Mutating a minibinder against the universal stress protein TeaD

The target is the TRAP-T-associated universal stress protein TeaD from Methanobrevibacter, or possibly one domain of it: MYNKILLPTDGSEFAEKAEKHALFIAEASGAEIIALSVVETSFSIGLPSDDTIFHINQLLKKESEKNLQRVEKIREEANSNVKMTLKVDEGSPAEVILDNITKENIDLVIMGSSGKSGFDKFIMGSVAEKVVKAAKCSVLLAQ

The starting binder has 85 residues: MSIEEKILIGLEIAEKIREKLGRKLVPVILIEEDGDFLYLGVQLDPENKEKQLEIIKEIIKEYLEKGAKVVIKDLPSGEVVVLKN

This is the structural model for those sequences.
């Protein structure tokens, strides 16, 4: 039985598949969902002025908010009564996800994977790979 | 098998694996939309790999009898086992 599901989202179609699975699991188990969007803080992109970094971070925060609103819209369209908390964090995505697993007492992570089809189904992106290697709870990947 | 059945079966298998092999062995469940196979990633202990895999196969056996098709991959070694009736 699961009590708390972490749903990292980047607004991709794979993240949408992950959300549909999370809603199904949460409804079946009574779990609540924390939908998490991570703003990856830039170290440097070749424009290191404070004003430029500030504006880029504001744009990234707005995109994260749009991704979370899309998540809430999907819950509404599914007529789901699942308790869902929308959260924006900043940092390195895998580290933020692992941190949230501990701090929020997450017992299942559900995330999308753009994994390339073909020969090996478990070819994961770098974020998913880091989470899988270090997570202390089960991970479900939606493809 | 429906996506919903794969999810529920995958989660049950994952819970049984953690119960029998310990909380440190954390399974990864991969759900693809179109396939019949349930994919299960595991991180086996190299010194106990054969014993752990036999326990995992035994856990999965009852689901094979219900028509499940399961692929197990040991993520560190890349070894793959396909289970089906």
């Amino acid at each position: 039985m699961y009590n708390k599901i972490l749903l990292p989202t980047d607004g991709s179609e794979f993240a949408e598949k992950a959300e549909k699975h999370a809603l199904f699991i949460a409804e079946a188990s009574g779990a609540e969902i924390i939908a998490l969007s991570v703003v990856e803080t830039s170290f440097s992109i070749g424009l290191p002025s404070d004003d430029t970094i500030f504006h880029i971070n504001q744009l990234l925060k707005k995109e994260s908010e749009k991704n979370l609103q899309r998540v809430e819209k999907i819950r509404e369209e599914a007529n789901s009564n699942v308790k869902m908390t929308l959260k924006v964090d900043e940092g390195s995505p895998a580290e933020v996800i692992l941190d949230n697993i501990t701090k929020e007492n997450i017992d299942l992570v559900i995330m999308g994977s753009s994994g390339k089809s073909g020969f090996d189904k478990f070819i994961m992106g770098s974020v998913a790979e880091k989470v899988v290697k270090a997570a202390k709870c089960s991970v479900l990947l939606a493809q | 098998m429906s996506i919903e059945e794969k999810i529920l079966i995958g989660l049950e298998i994952a819970e049984k694996i953690r119960e029998k092999l310990g909380r440190k062995l954390v399974p990864v469940i991969l759900i693809e939309e179109d396939g019949d196979f349930l994919y299960l990633g595991v991180q086996l202990d190299p010194e106990n790999k054969e014993k752990q895999l036999e326990i995992i196969k035994e856990i999965i056996k009852e689901y094979l009898e219900k028509g499940a098709k399961v692929v197990i991959k040991d993520l560190p070694s890349g070894e793959v086992v396909v289970l089906k009736n």

The binder's first strand pairs with the target's strand at Val139 and Leu141. Its first helix lies against the target's His21, Phe24 and Ile25, and its sheet meets a target loop around Phe122. All structures and changes in binding described here are computed rather than measured. Each round mutates the working design, the best so far, and is compared with it.

Round 1 tries I7H+V28I, which greatly reduces predicted binding. Binder residue 7 keeps the target's His21 and Ile25 but trades Phe24 for Leu140, while the binder's Ile29 and Ile31 come off Leu140. The larger Ile28 reaches the target's Phe122 and leaves Val139. A polar ring may suit the hydrophobic patch poorly, though either mutation could be responsible.

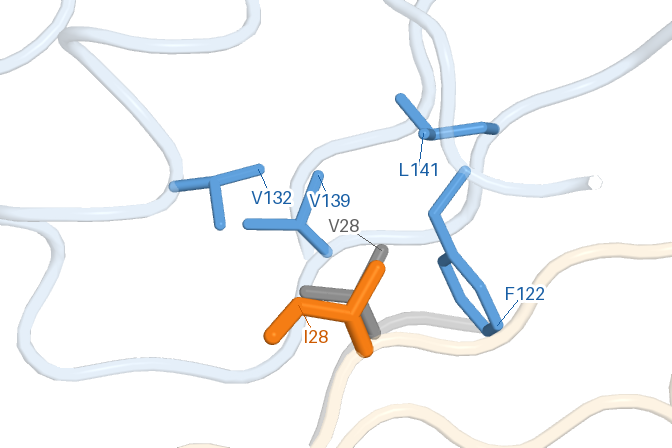
V28I beside the target's Phe122, Val132, Val139 and Leu141, with the old side chain gray, the new one orange and target residues blue. The close-ups each come from a single predicted structure, whose polar contacts are dashed; some don't hold up in repeat predictions, and the text doesn't count them.

With L11I+I31V in round 2, the complex is expected to form less readily. Binder residue 11 loses the target's Leu108, and residue 31 loses His21 while keeping its backbone hydrogen bonds. Both side chains remain hydrophobic, so the likely cost is reduced reach.

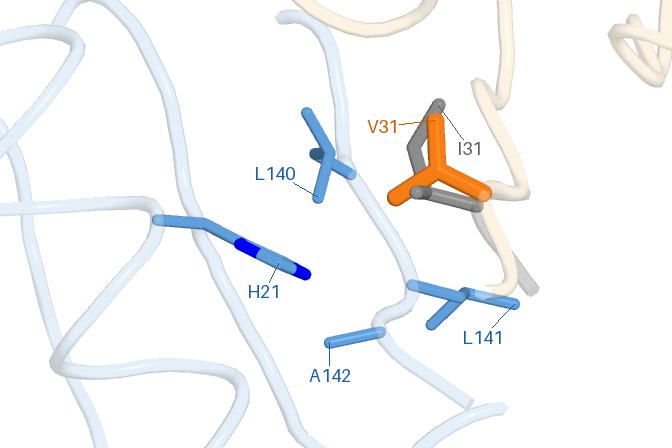
I31V with the target's His21, Leu140, Leu141 and Ala142.

Round 3, E4Q+L11N, brings a large decrease in predicted binding. The binder's Gln4 rests on the target's Phe24 as glutamate did. Asn11 hydrogen-bonds to the target's Tyr2 but gives up Ile25 and Leu108, and the new polar bond probably cannot repay that lost hydrophobic packing.

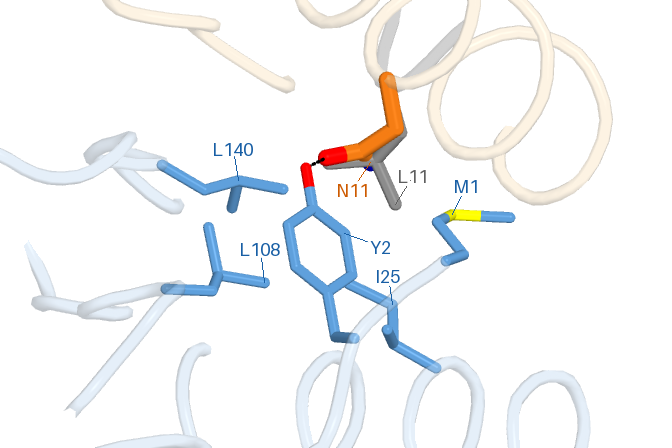
L11N with the target's Met1, Tyr2, Ile25, Leu108 and Leu140.

For K24D+P27V in round 4, predicted affinity rises. The binder's Asp24 grazes the target's Ala135 and Lys136, where lysine had no lasting contact, and its negative charge may suit that neighborhood. Val27 keeps proline's backbone bond to the target's Val139, and valine generally fits a strand better. Between them, Val26 shifts from the target's Lys136 and Cys137 to Val132 and Ala135. Either mutation could account for the gain, and both enter the working design.

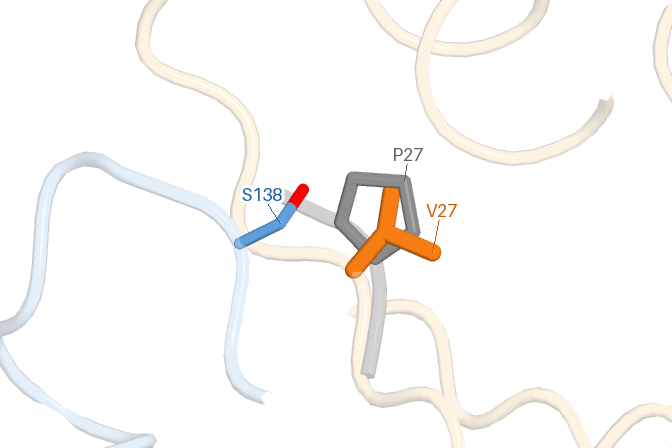
P27V beside the target's Ser138.

Predicted binding after L30F+D34E, in round 5, is improved. The binder's Leu30 touched the target's Phe122 and Gln143; Phe30 keeps these and adds Met124 and Leu141, while the binder's Val71 also meets Phe122. Residue 34 has no stable contact before or after. The aromatic ring filling a hydrophobic recess is the likelier explanation, although it is not tested alone. Both mutations are carried forward.

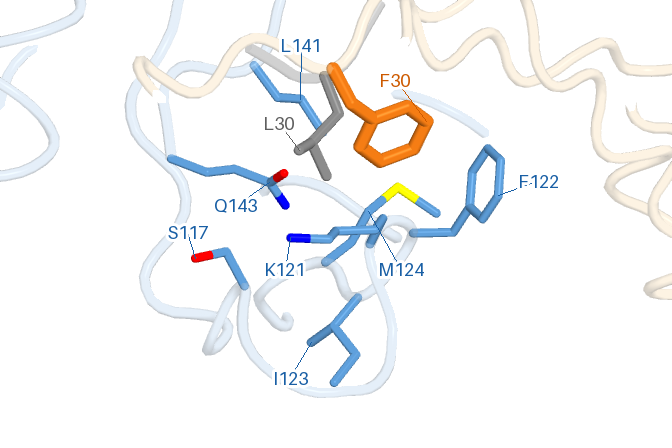
L30F among the target's Lys121, Phe122, Met124, Leu141 and Gln143.

In round 6, E4S+E15H does essentially nothing to predicted binding. The binder's Ser4 still touches the target's Phe24. His15 settles against the target's Met1 and Tyr2, which glutamate only brushed, and bonds to Tyr2 through the backbone, but the binder's Ile31 loses His21. The added contacts bring no net benefit, and the working design stands.

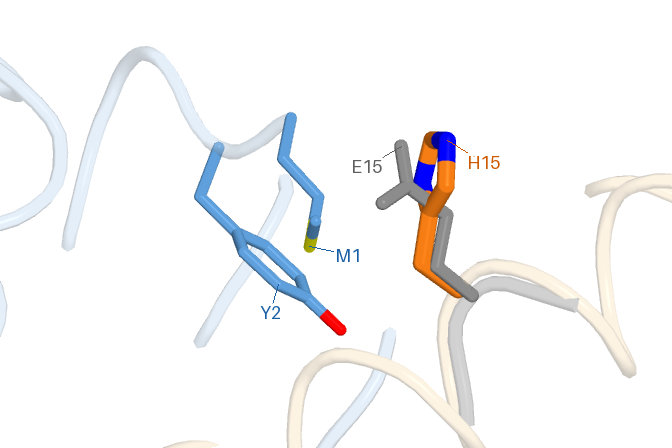
E15H beside the target's Met1 and Tyr2.

With E4D+I29Q in round 7, the modelled complex forms less readily. The binder's Asp4 keeps the target's Phe24 and adds a hydrogen bond to His21. Gln29 touches the target's Leu141 but loses isoleucine's packing on Leu140 and its backbone bonds to Val139 and Leu141. The binder's Ile31 also loses its bond to Gln143. This suggests that side-chain packing helps hold the paired strands together.

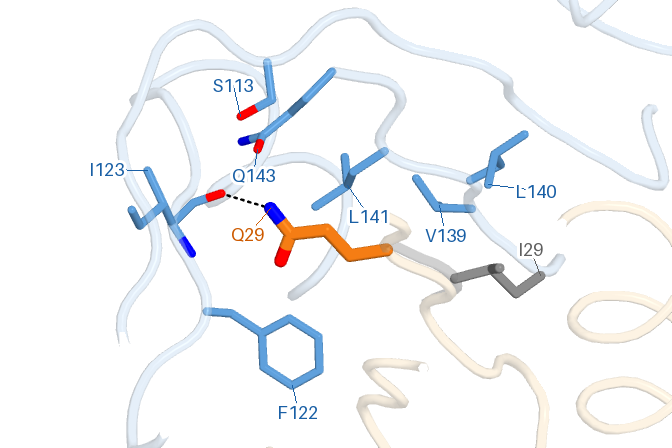
I29Q with the target's Val139, Leu140, Leu141 and Gln143.

Round 8, D24S+V28Q, gives a steep decrease in predicted binding. The variant cannot be placed reliably on the target, so its contacts are unknown. The binder's Val28 had sat against the target's Val132 and Leu141, whereas Asp24 only skimmed Lys136. Putting a polar amide on that hydrophobic surface is the more plausible cause.

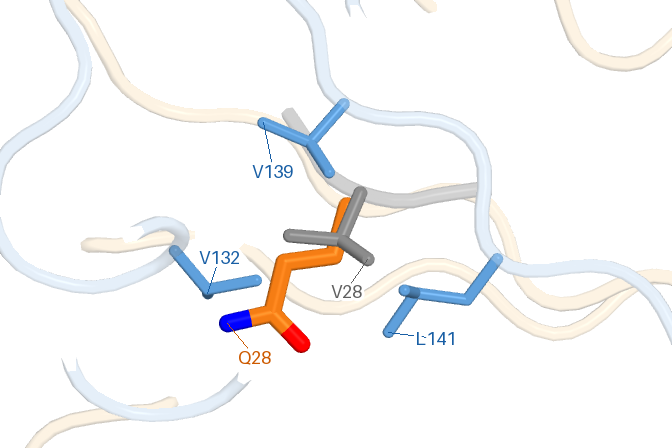
V28Q with the target's Val132, Val139 and Leu141.

For V27I+V28I in round 9, predicted affinity falls. Both binder residues keep their target partners, Val139 for residue 27 and Val132 and Leu141 for residue 28. Elsewhere, the binder's Leu11 gains Leu140 and its Ile31 loses His21. The contacts explain little, but V28I has now appeared in two losing pairs, so room there may be limited.

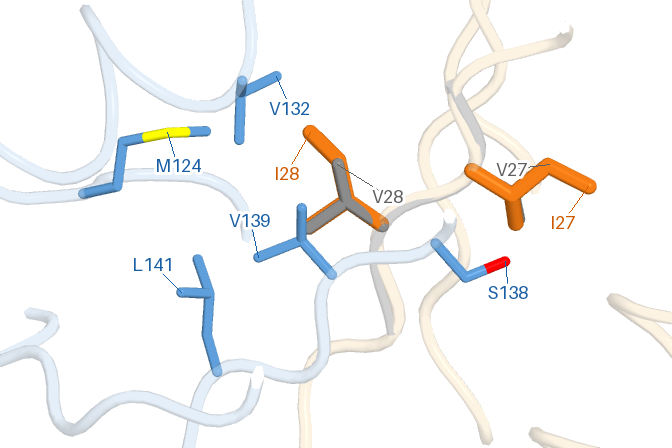
V27I+V28I with the target's Met124, Val132, Ser138, Val139 and Leu141.

Predicted binding after R18N+L40E, in round 10, is sharply reduced. The binder's Arg18 reached the backbone of the target's Lys136 and lay against Cys137; the shorter asparagine bonds to Ser138 instead. Residue 40 hardly meets the target's Phe122 in either form, but a charge there could disturb the binder's own sheet. The two effects cannot be separated.

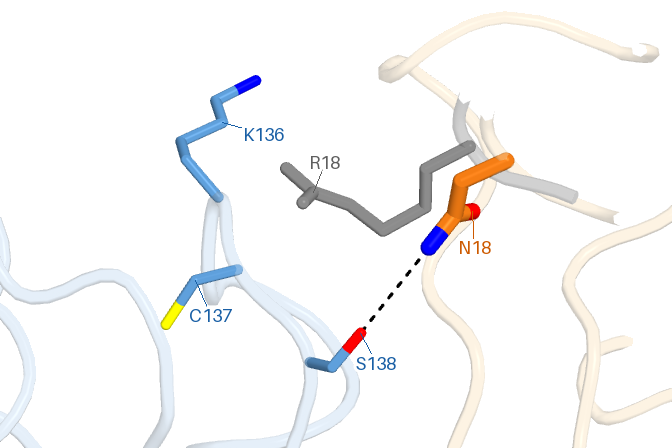
R18N with the target's Lys136, Cys137 and Ser138.

In round 11, A14R+F30T greatly weakens predicted binding, and no dependable arrangement of the complex emerges. Threonine is probably too small to span the target's Phe122, Met124 and Leu141 as the binder's Phe30 did. Arginine may also be too bulky where the binder's Ala14 lay just off the target's Tyr2 and Ser138.

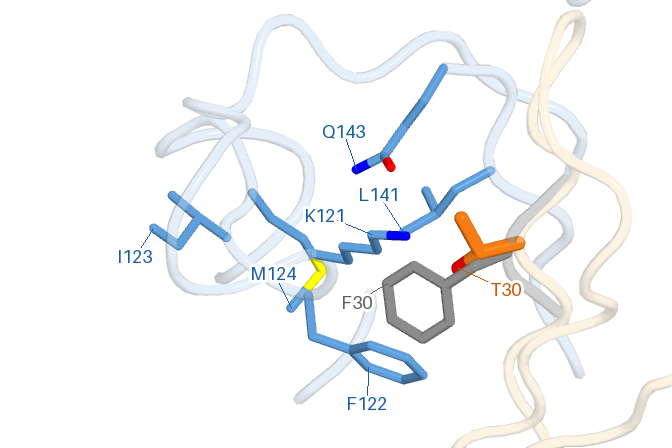
F30T with the target's Phe122, Met124, Leu141 and Gln143.

With I7L+V71P in round 12, the complex is predicted to form far less readily. The binder's Leu7 keeps the target's His21 but exchanges Phe24 and Ile25 for Leu140. Pro71 leaves the target's Phe122, and the binder's Glu32 loses its salt bridge to Lys121. Leucine's different branching may matter, as may proline's tendency to disrupt a strand.

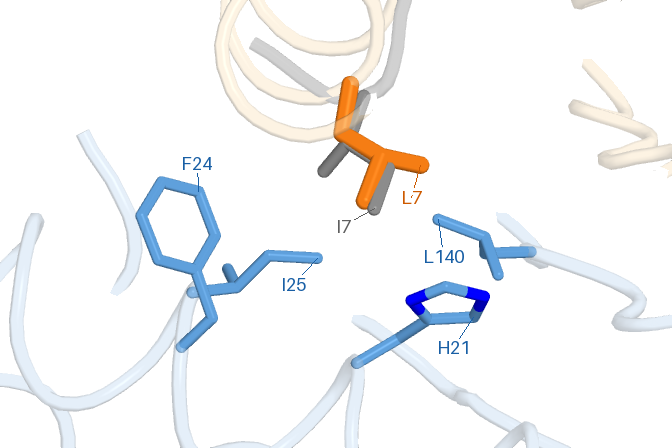
I7L with the target's His21, Phe24, Ile25 and Leu140.

Round 13, A14V+L40Y, produces a large drop in predicted binding. The binder's Val14 only brushes the target's Ser138, Tyr40 stays marginal to Phe122, and Leu11 loses its backbone bond to the target's Tyr2. These small changes do not explain the size of the drop; the larger side chains may crowd the binder's own fold.

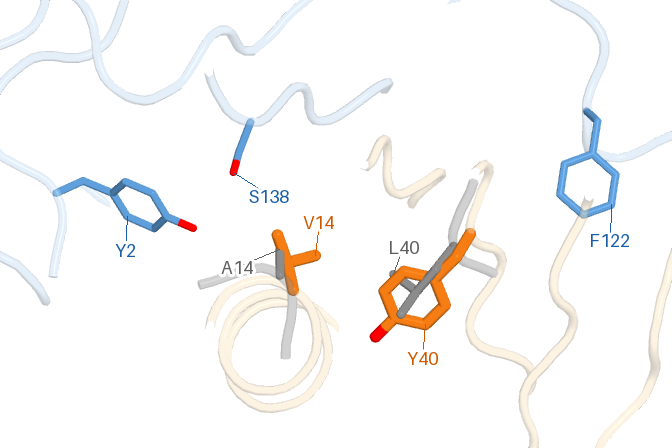
A14V+L40Y with the target's Tyr2, Phe122 and Ser138.

For I7W+V27W in round 14, predicted affinity falls steeply. The binder's Trp7 keeps the target's His21 and Phe24 but loses Ile25, while Trp27 retains the backbone bond to Val139. The binder's Ile3 and Ile31 both leave His21, and Ile31 loses its bond to Gln143. The bulky rings may be pushing neighboring residues off the target.

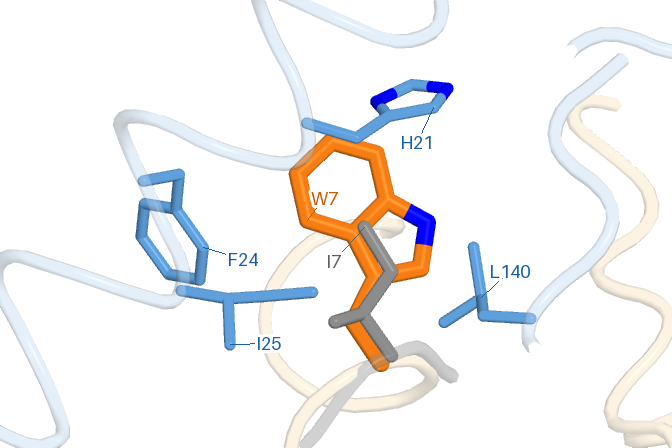
I7W with the target's His21, Phe24, Ile25 and Leu140.

Predicted binding after E4D+K73R, in round 15, is about unchanged. The binder's Asp4 stays on the target's Phe24. Arg73 keeps lysine's contact with the target's Phe122 and adds a salt bridge to Asp120, which may be too exposed to contribute much. The pair is not kept, but the tolerance of E4D here points toward I29Q as the cause in round 7.

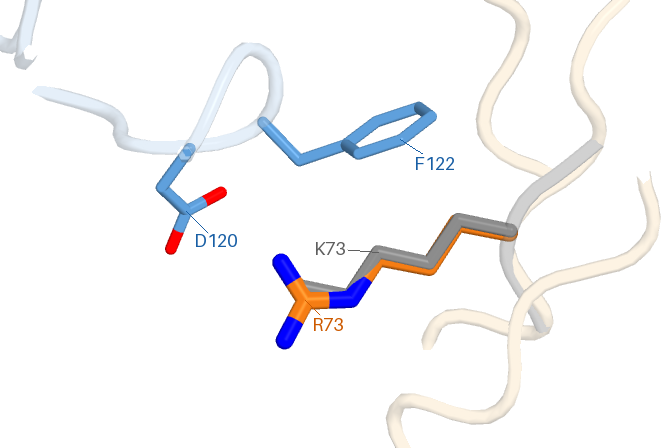
K73R with the target's Asp120 and Phe122.

In round 16, E15K+I31N greatly reduces predicted binding. The binder's Lys15, like glutamate, only grazes the target's Met1 and Tyr2. Asn31 hydrogen-bonds to the target's His21 and touches Ala142, but loses isoleucine's packing on His21 and Leu140 and its backbone bond to Gln143. As at position 11, a hydrogen bond seems a poor substitute for hydrophobic contact.

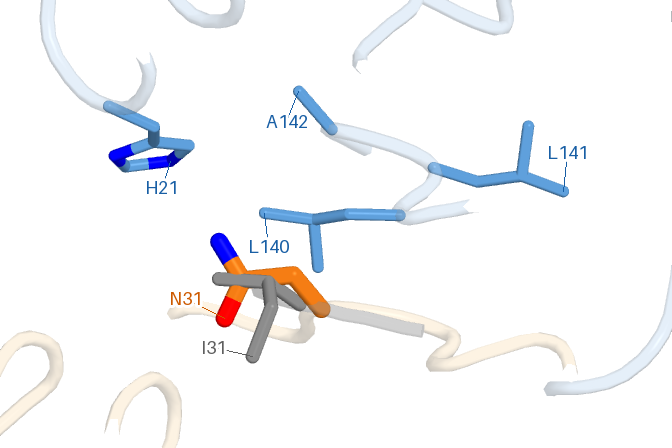
I31N with the target's His21, Leu140, Leu141 and Ala142.

The best design overall is the one from round 5. It carries K24D+P27V+L30F+D34E, has a confidently modelled interface and is predicted to bind better than the start: MSIEEKILIGLEIAEKIREKLGRDLVVVIFIEEEGDFLYLGVQLDPENKEKQLEIIKEIIKEYLEKGAKVVIKDLPSGEVVVLKN

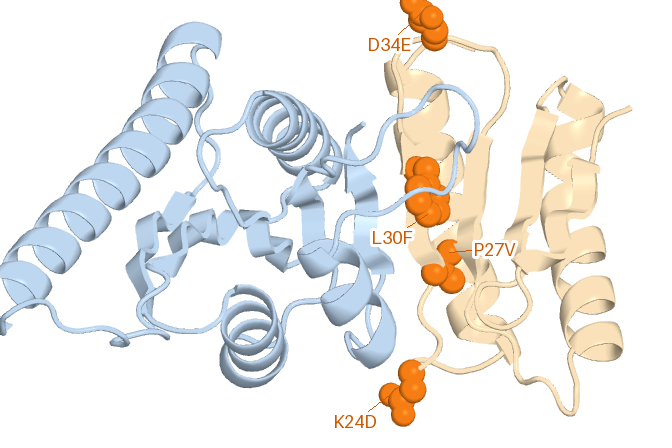
The whole final complex, with the target pale blue, the binder pale orange and the side chains that differ from the start as orange spheres.

The predictions favor a binder strand that pairs with the target's Val139, Leu141 and Gln143 and carries closely fitting hydrophobic side chains. That means valine at binder position 28 against Val132 and Leu141, isoleucine at 29 and 31 over Leu140, and phenylalanine at 30 among Phe122, Met124 and Leu141. Just ahead of these, Asp24 and Val27 are favored as a pair. On the binder's helix, the predictions favor Ile7 against the target's His21, Phe24 and Ile25, Leu11 reaching Ile25 and Leu108, and the long Arg18 reaching the backbone of Lys136.

Binder positions 4, 15 and 73 accept some polar alternatives, though extra contacts there bring no predicted gain. The changes to avoid are polar residues at 7, 11 and 28 through 31, extra bulk at 7, 14, 27 and 28, replacement of Leu40, and proline in the strand at 71. Even swaps among leucine, isoleucine and valine fare poorly in the central interface, so shape appears to matter alongside hydrophobicity. Because every mutation comes with a partner, each of these preferences remains an inference.